# Nanobody side chains at a cyclophilin interface

The target is cyclophilin from *Oceanospirillum sediminis*, possibly a single domain of the protein.

Target sequence: MYHIQIALGDQIILAQLENNATSRDFIALLPLDIELSDYALTEKVTDLPVKLSTAGAPNGFDPGPGDITYYAPWGNLAIFYRDFSYSRGLINLGKITQGAEHLSFSGNKHARIEQIK

Starting nanobody, numbered sequentially along its chain: QVQLVESGGGVVQTGDSLMLSCTVSGHTFYSYKLGWFRQTPRKQREFVAAINGNGAIAIYGNSVKGRFTVSRDNAKNMVYLRMNSLKPEDTAVYFCAVIRLVFSFGGEPSDYDYWGQGTQVTVSS

All structures and binding outcomes described here are computed predictions, not measurements.

## CDR3 and the target's aromatic residues

The first variant carries Ser104→Asn in CDR3 of the starting nanobody, which serves as the initial reference. The serine's backbone forms a hydrogen bond with target Trp74. Predicted binding is essentially unchanged, and the serine stays. Asparagine keeps the bond, as suits a main-chain contact, although neighbouring binder Phe105 loses its own backbone bond to Trp74.

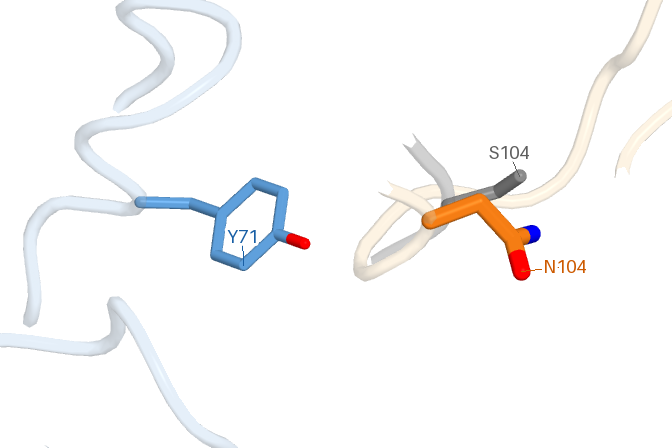
Ser104→Asn near target Tyr71, with the old side chain in gray, the new one in orange and target residues in blue, as in the other close-ups. In every panel, a dashed line is a polar contact in that particular model; the text goes by what most predictions agree on, which may be fewer bonds.

Leu101→Lys/Phe103→Tyr alters two CDR3 residues. Leu101 rests against target Tyr39, while Phe103 sits among target Tyr39, Glu43, Tyr71, Ala78, Phe80, Phe84 and Leu90 and bonds to Tyr71 through its backbone. The result is a large predicted gain, and this variant becomes the reference.

Lys101 only grazes Tyr39. Tyr103 gives up Ala78, Phe80, Leu90 and the backbone bond, but keeps its other neighbours and hydrogen-bonds to Glu43. Binder Tyr30 also gains a bond to target Asn108, while Phe105 loses its bond to Trp74. A ring with a hydroxyl plausibly suits an aromatic pocket containing a carboxylate, but neither change is tested alone.

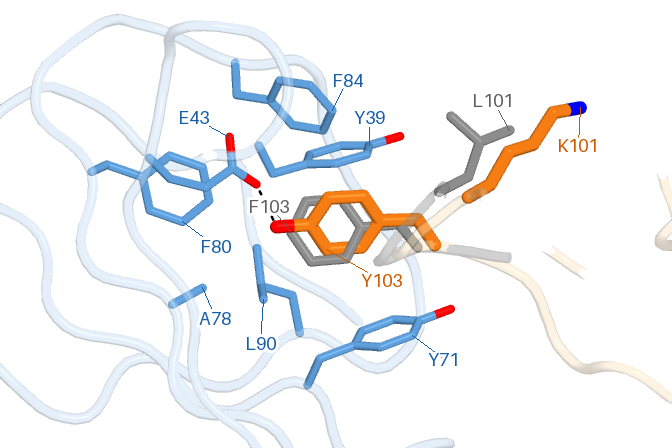
Leu101→Lys/Phe103→Tyr with target Tyr39, Glu43, Tyr71, Phe80 and Phe84.

In Ile57→Arg/Tyr103→Leu, the new tyrosine in that pocket is replaced together with a CDR2 isoleucine that contacts target Lys51 and Trp74. Predicted affinity decreases sharply, so both changes are discarded. The binder can no longer be placed reliably on the target. Leucine lacks the ring and hydroxyl, and arginine would bring positive charge close to Lys51; either could be responsible.

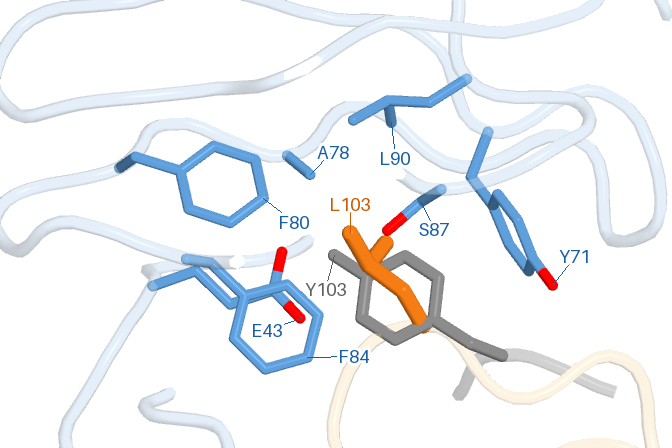
Tyr103→Leu with target Glu43, Tyr71, Phe80 and Phe84.

## Around target Trp74 and Pro73

Lys33→Arg changes a CDR1 residue that lies against target Trp74. Predicted binding stays about level, and the reference keeps lysine. Arginine preserves the tryptophan contact and hydrogen-bonds to target Asn76. Binder Ile99 also comes into contact with Trp74, but the bond from binder Tyr30 to target Asn108 disappears, so these shifts may cancel.

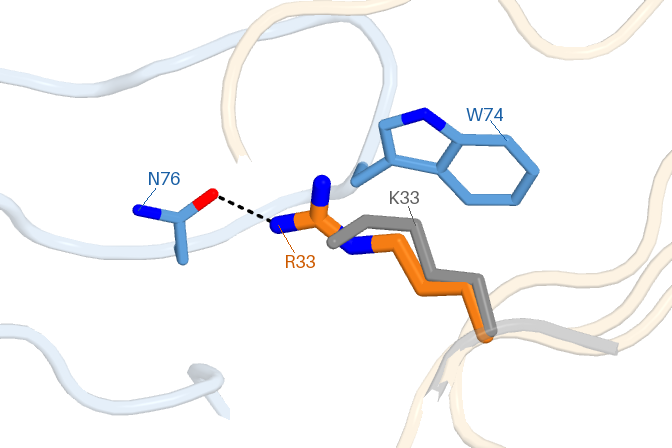
Lys33→Arg with target Trp74 and Asn76.

Ile57→Val shortens the CDR2 side chain that touches target Lys51 and Trp74. Predicted binding is stronger, and valine enters the reference. It touches the same residues, so the contacts do not explain the gain, though the smaller hydrophobic group may fit more comfortably.

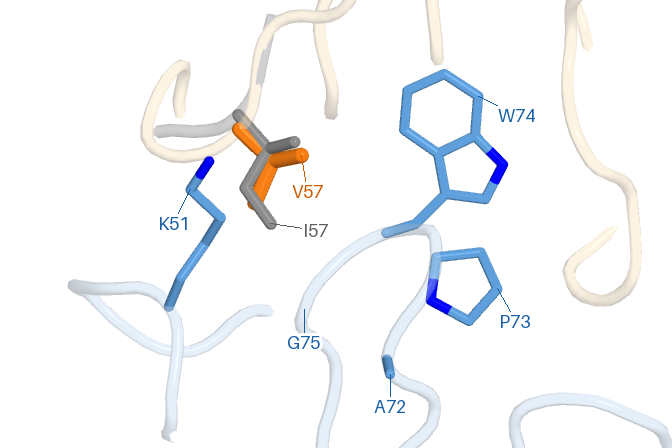
Ile57→Val with target Lys51, Pro73 and Trp74.

Phe105→Trp enlarges a CDR3 ring that now sits against target Pro73 and Arg88. This brings a large predicted loss and is not kept. Tryptophan retains Pro73 but loses Arg88. Binder Tyr103 also loses contact with target Ser87, and binder Ser104 loses a hydrogen bond to Trp74, suggesting that the bulkier ring disturbs the loop.

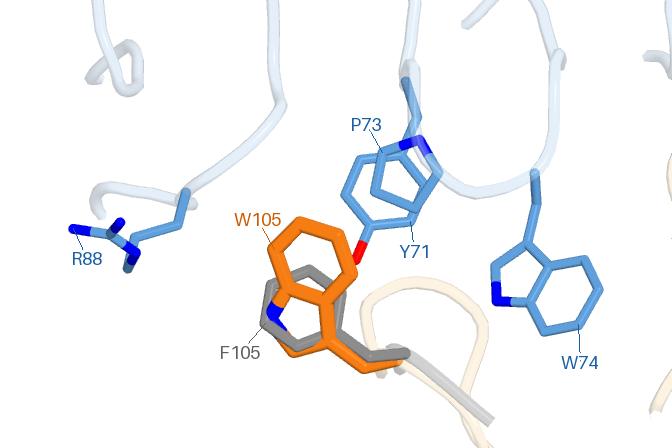
Phe105→Trp with target Pro73, Trp74 and Arg88.

Asn52→His replaces a CDR2 residue that both leans on target Trp74 and hydrogen-bonds to its backbone. Predicted binding is much weaker, and asparagine remains. No dependable arrangement of the complex emerges. The rigid imidazole may be unable to reproduce the bond geometry of the small amide in the space available.

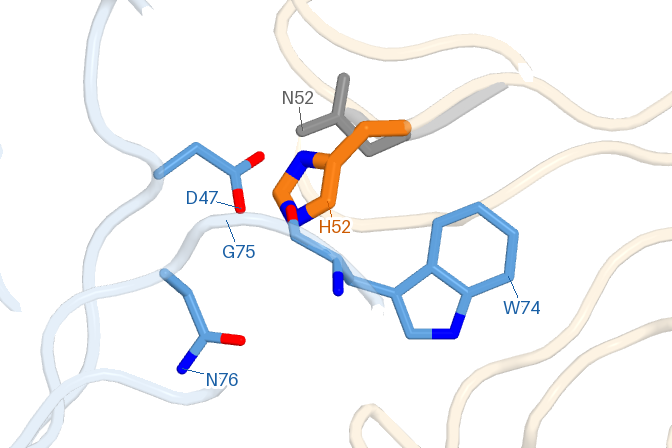
Asn52→His, laid onto the reference pose, with target Asp47, Trp74, Gly75 and Asn76.

## Target Tyr39 and the Asp47 edge

Lys33→Arg/Val102→Leu revisits the CDR1 lysine beside target Trp74 and changes a CDR3 valine that contacts target Tyr39. Predicted affinity increases, and both changes pass into the reference.

Arg33 again touches Trp74 and bonds to Asn76, and Leu102 stays against Tyr39. Around Trp74, binder Ile99 gains contact, while Asn52 loses its packing and Ser104 a hydrogen bond. Since arginine alone made little difference on an earlier reference, leucine or the pairing is the likelier source of the gain.

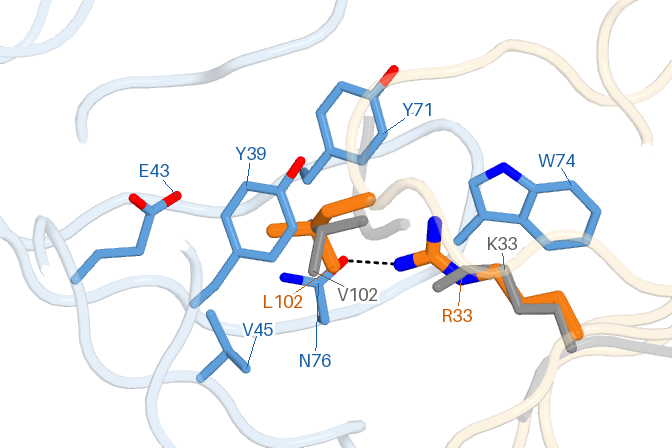
Lys33→Arg/Val102→Leu with target Tyr39, Val45, Trp74 and Asn76.

Leu102→Ile exchanges the leucine against target Tyr39 for its isomer. There is a predicted loss, so leucine is retained. Isoleucine keeps Tyr39 and even reaches target Val45, showing that added contact need not help. Like valine, it branches next to the backbone, which may suit this loop less well than leucine's more distant branch.

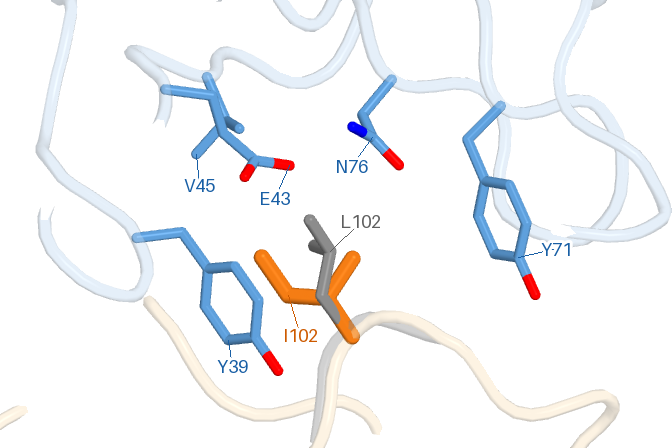
Leu102→Ile with target Tyr39, Glu43 and Val45.

Asn52→Gln/Asn54→Arg lengthens two polar CDR2 residues. Asn52 bonds to the backbone of target Trp74. Asn54 lies against target Asp47, bonds to it through its own backbone, and also bonds to the backbone of target Leu48. Predicted affinity falls steeply, and the reference is unchanged.

Gln52 touches Asp47 and Trp74 but bonds instead to the backbones of target Leu48 and Gly75. Arg54 stretches along target Asp47, Leu48 and Pro49 and bonds to the backbone of target Asp33. Binder Arg33 gains a salt bridge to Asp47, while in CDR3 the Tyr103 contact with Ser87 and the Ser104 bond to Tyr71 are lost. The longer side chains appear to shift the binder into a poorer fit, although their effects cannot be separated.

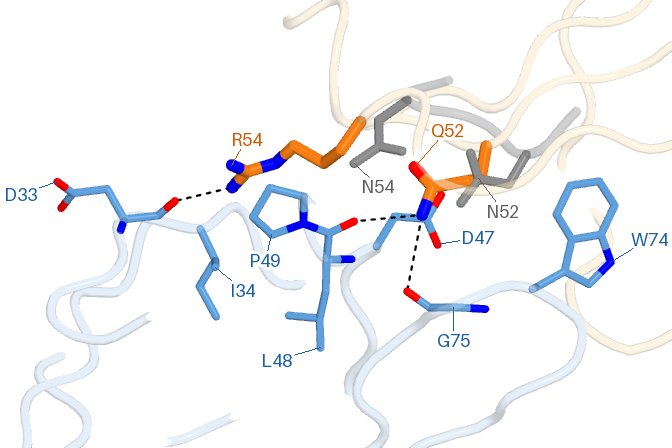
Asn52→Gln/Asn54→Arg with target Asp33, Asp47, Leu48, Trp74 and Gly75.

## CDR3 along the target's Tyr71–Trp74 segment

Ser104→Phe/Phe105→Pro changes adjacent binder residues. The Ser104 backbone bonds to target Tyr71 and Trp74, and Phe105 contacts target Pro73 and Arg88. A large predicted loss follows, and neither change is adopted. Phe104 keeps the backbone bonds and binder Tyr103 gains one to Tyr71, but Pro105 touches only Pro73. The missing Arg88 contact echoes the tryptophan variant, though proline's rigidity or the bulk at 104 could also matter.

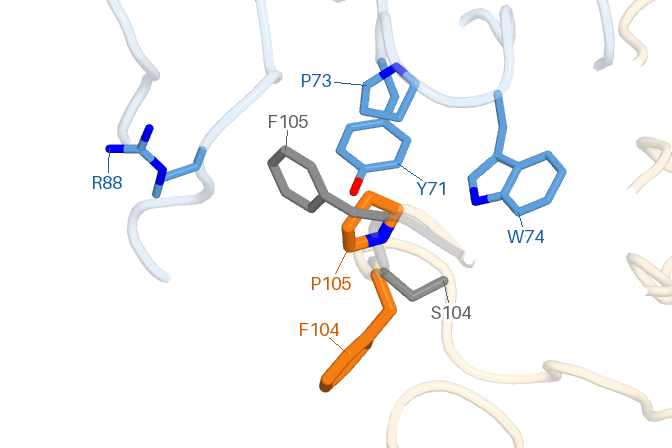
Ser104→Phe/Phe105→Pro with target Tyr71, Pro73, Trp74 and Arg88.

Tyr112→Pro affects a residue late in CDR3 that only brushes target Trp74. Predicted binding weakens greatly, so tyrosine stays. The position of the binder becomes uncertain. So light a contact hardly accounts for this; more probably, losing the ring or constraining the backbone alters the shape of CDR3.

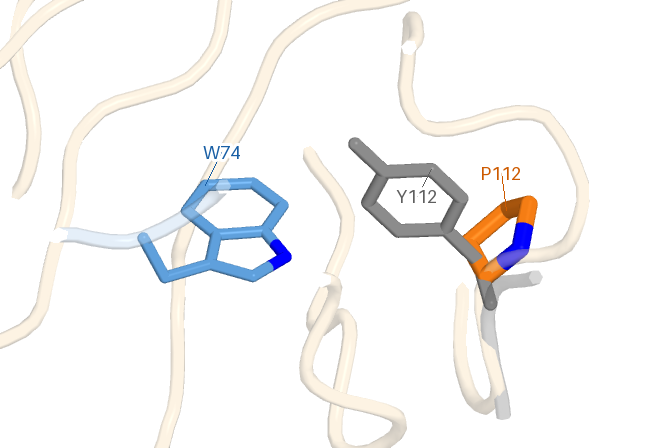
Tyr112→Pro, laid onto the reference pose, with target Trp74.

Phe105→Trp is now tried on the reference containing Arg33 and Leu102, where the phenylalanine still meets target Pro73 and Arg88. Once more predicted affinity decreases greatly, and the change is dropped. Tryptophan again keeps Pro73 without Arg88, and renewed packing between binder Asn52 and Trp74 does not compensate. The repetition suggests that phenylalanine's shape fits this site better.

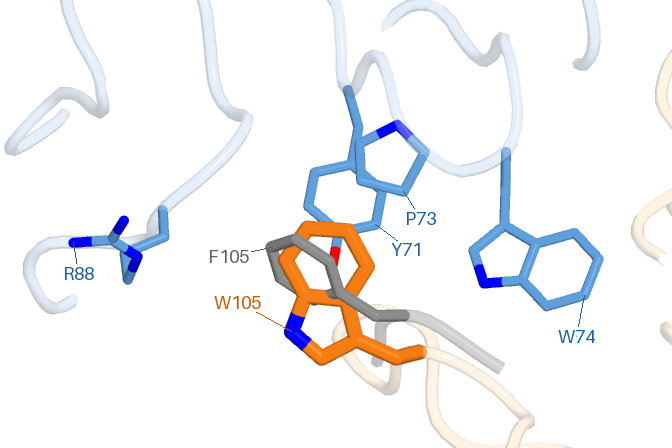
Phe105→Trp with target Tyr71, Pro73, Trp74 and Arg88.

## The rim of the Trp74 site and nearby loop positions

Ile99→His places a polar ring at a CDR3 position that contacts target Trp74. Predicted binding is weaker, and isoleucine is kept. Histidine still touches the tryptophan, and binder Asn52 regains its packing there. The cost may therefore lie in replacing a nonpolar surface with a polar one beside the indole.

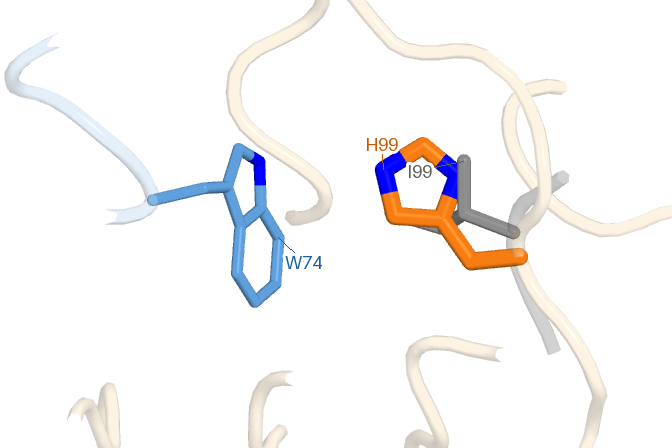
Ile99→His with target Trp74.

Ile59→Val trims another binder residue resting on target Trp74, just along the chain from Val57. The outcome is a predicted loss, leaving the reference as it is. Valine makes no persistent contact with the target, although binder Asn52 again closes against Trp74. The same shortening that helps at 57 apparently leaves this side chain out of reach.

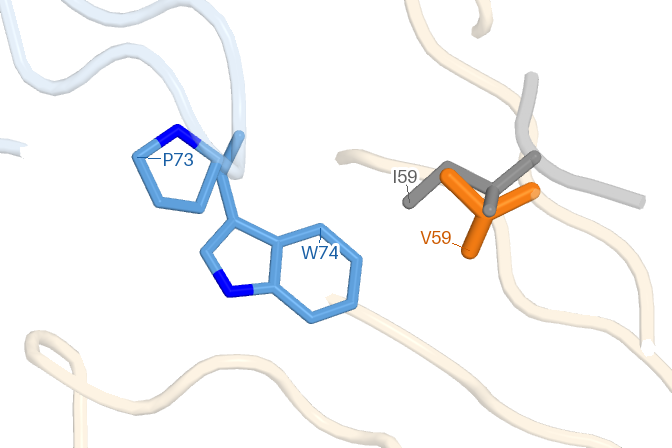
Ile59→Val with target Pro73 and Trp74.

Gly107→Glu adds an acidic side chain at a CDR3 position with no lasting target contact. Predicted affinity increases, and the variant becomes the reference. Glutamate also stays clear of the target, so contacts offer no explanation. An indirect effect on loop flexibility or charge is possible.

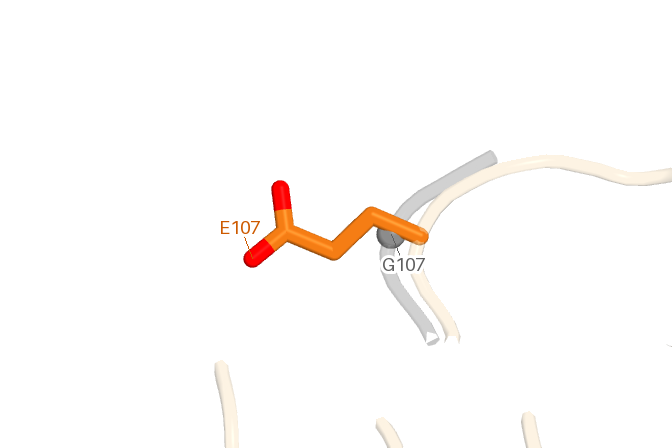
Gly107→Glu, with no target residue close enough to be drawn.

Asn52→Phe puts a hydrophobic ring in place of the binder amide that touches target Trp74 and bonds to its backbone. The predicted loss is large, and the change is rejected. As with histidine, no reliable binding position is found. Phenylalanine cannot make the side-chain hydrogen bond, and every replacement tried here is bigger than asparagine, which suggests that space is limited too.

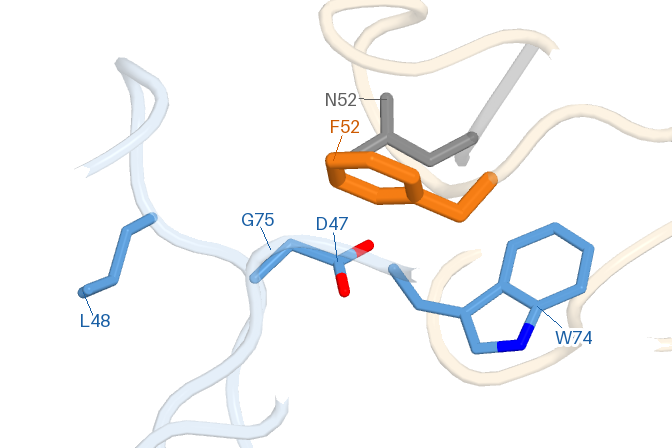
Asn52→Phe with target Asp47, Leu48, Trp74 and Gly75.

Arg33→Glu/Ala58→Glu introduces two negative charges into the binder. Arg33 lies against target Trp74 and bonds to target Asn76, whereas Ala58 does not consistently touch the target. Predicted binding is far weaker, and neither change is carried forward. The complex has no well-defined arrangement. Glutamate at 33 would remove a cation beside the indole and might repel nearby target Asp47, but Glu58 could contribute as well.

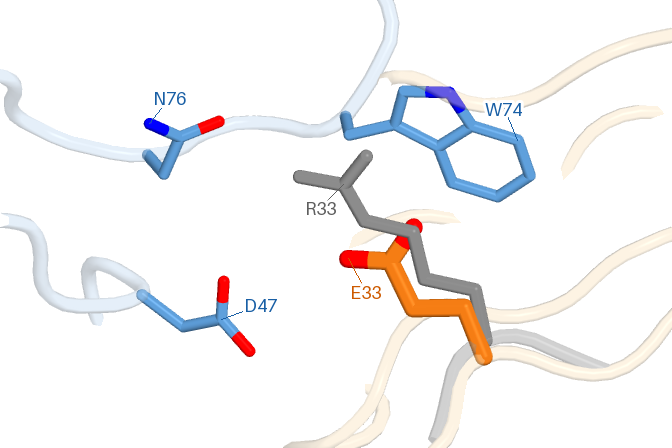
Arg33→Glu, laid onto the reference pose, with target Asp47, Trp74 and Asn76.

## The resulting interface

The best design overall is the reference carrying Lys33→Arg/Ile57→Val/Leu101→Lys/Val102→Leu/Phe103→Tyr/Gly107→Glu. Its interface is modelled with confidence, and its predicted binding is much stronger than that of the starting nanobody.

Final sequence: QVQLVESGGGVVQTGDSLMLSCTVSGHTFYSYRLGWFRQTPRKQREFVAAINGNGAVAIYGNSVKGRFTVSRDNAKNMVYLRMNSLKPEDTAVYFCAVIRKLYSFGEEPSDYDYWGQGTQVTVSS

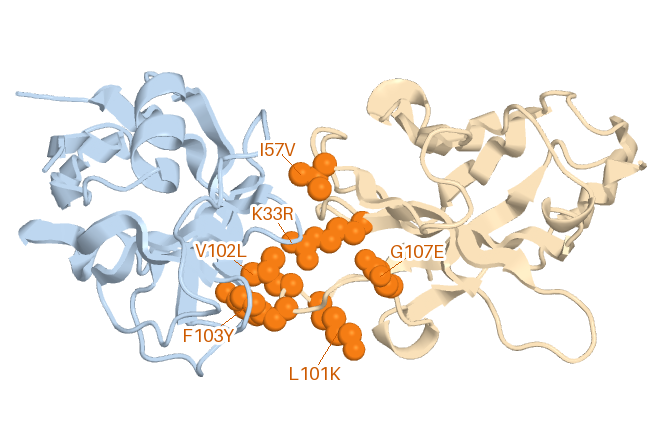
The whole final complex, with the target in pale blue, the binder in pale orange and side chains that differ from the start as orange spheres.

The predictions favor a binder that surrounds target Trp74 with side chains of well-matched size. Binder position 33 suits a long cation, with arginine also reaching target Asn76. Ala50 and valine at 57 supply compact nonpolar contacts, while 59 appears to need the reach of isoleucine, and 99 prefers isoleucine to histidine. Asparagine is favored at 52, bonding to the Trp74 backbone, and the best design retains the bonds from binder Gly53 and Asn54 to the target's Asp47–Leu48 edge.

In CDR3, the predictions favor leucine at 102 against target Tyr39 and phenylalanine at 105 against target Pro73 and Arg88. Tyrosine at 103, supported only in combination with Lys101, fills the aromatic pocket and bonds to target Glu43. Position 104 binds through its backbone and, in the starting design, tolerates asparagine as well as serine. Glutamate at 107 is favored without any direct contact.

The predictions argue against larger residues at 52, isoleucine at 102, tryptophan at 105 and proline at 112. They also caution against arginine at 54 or 57, leucine at 103, phenylalanine at 104, proline at 105 and glutamate at 33 or 58, although each of these is seen only alongside another change.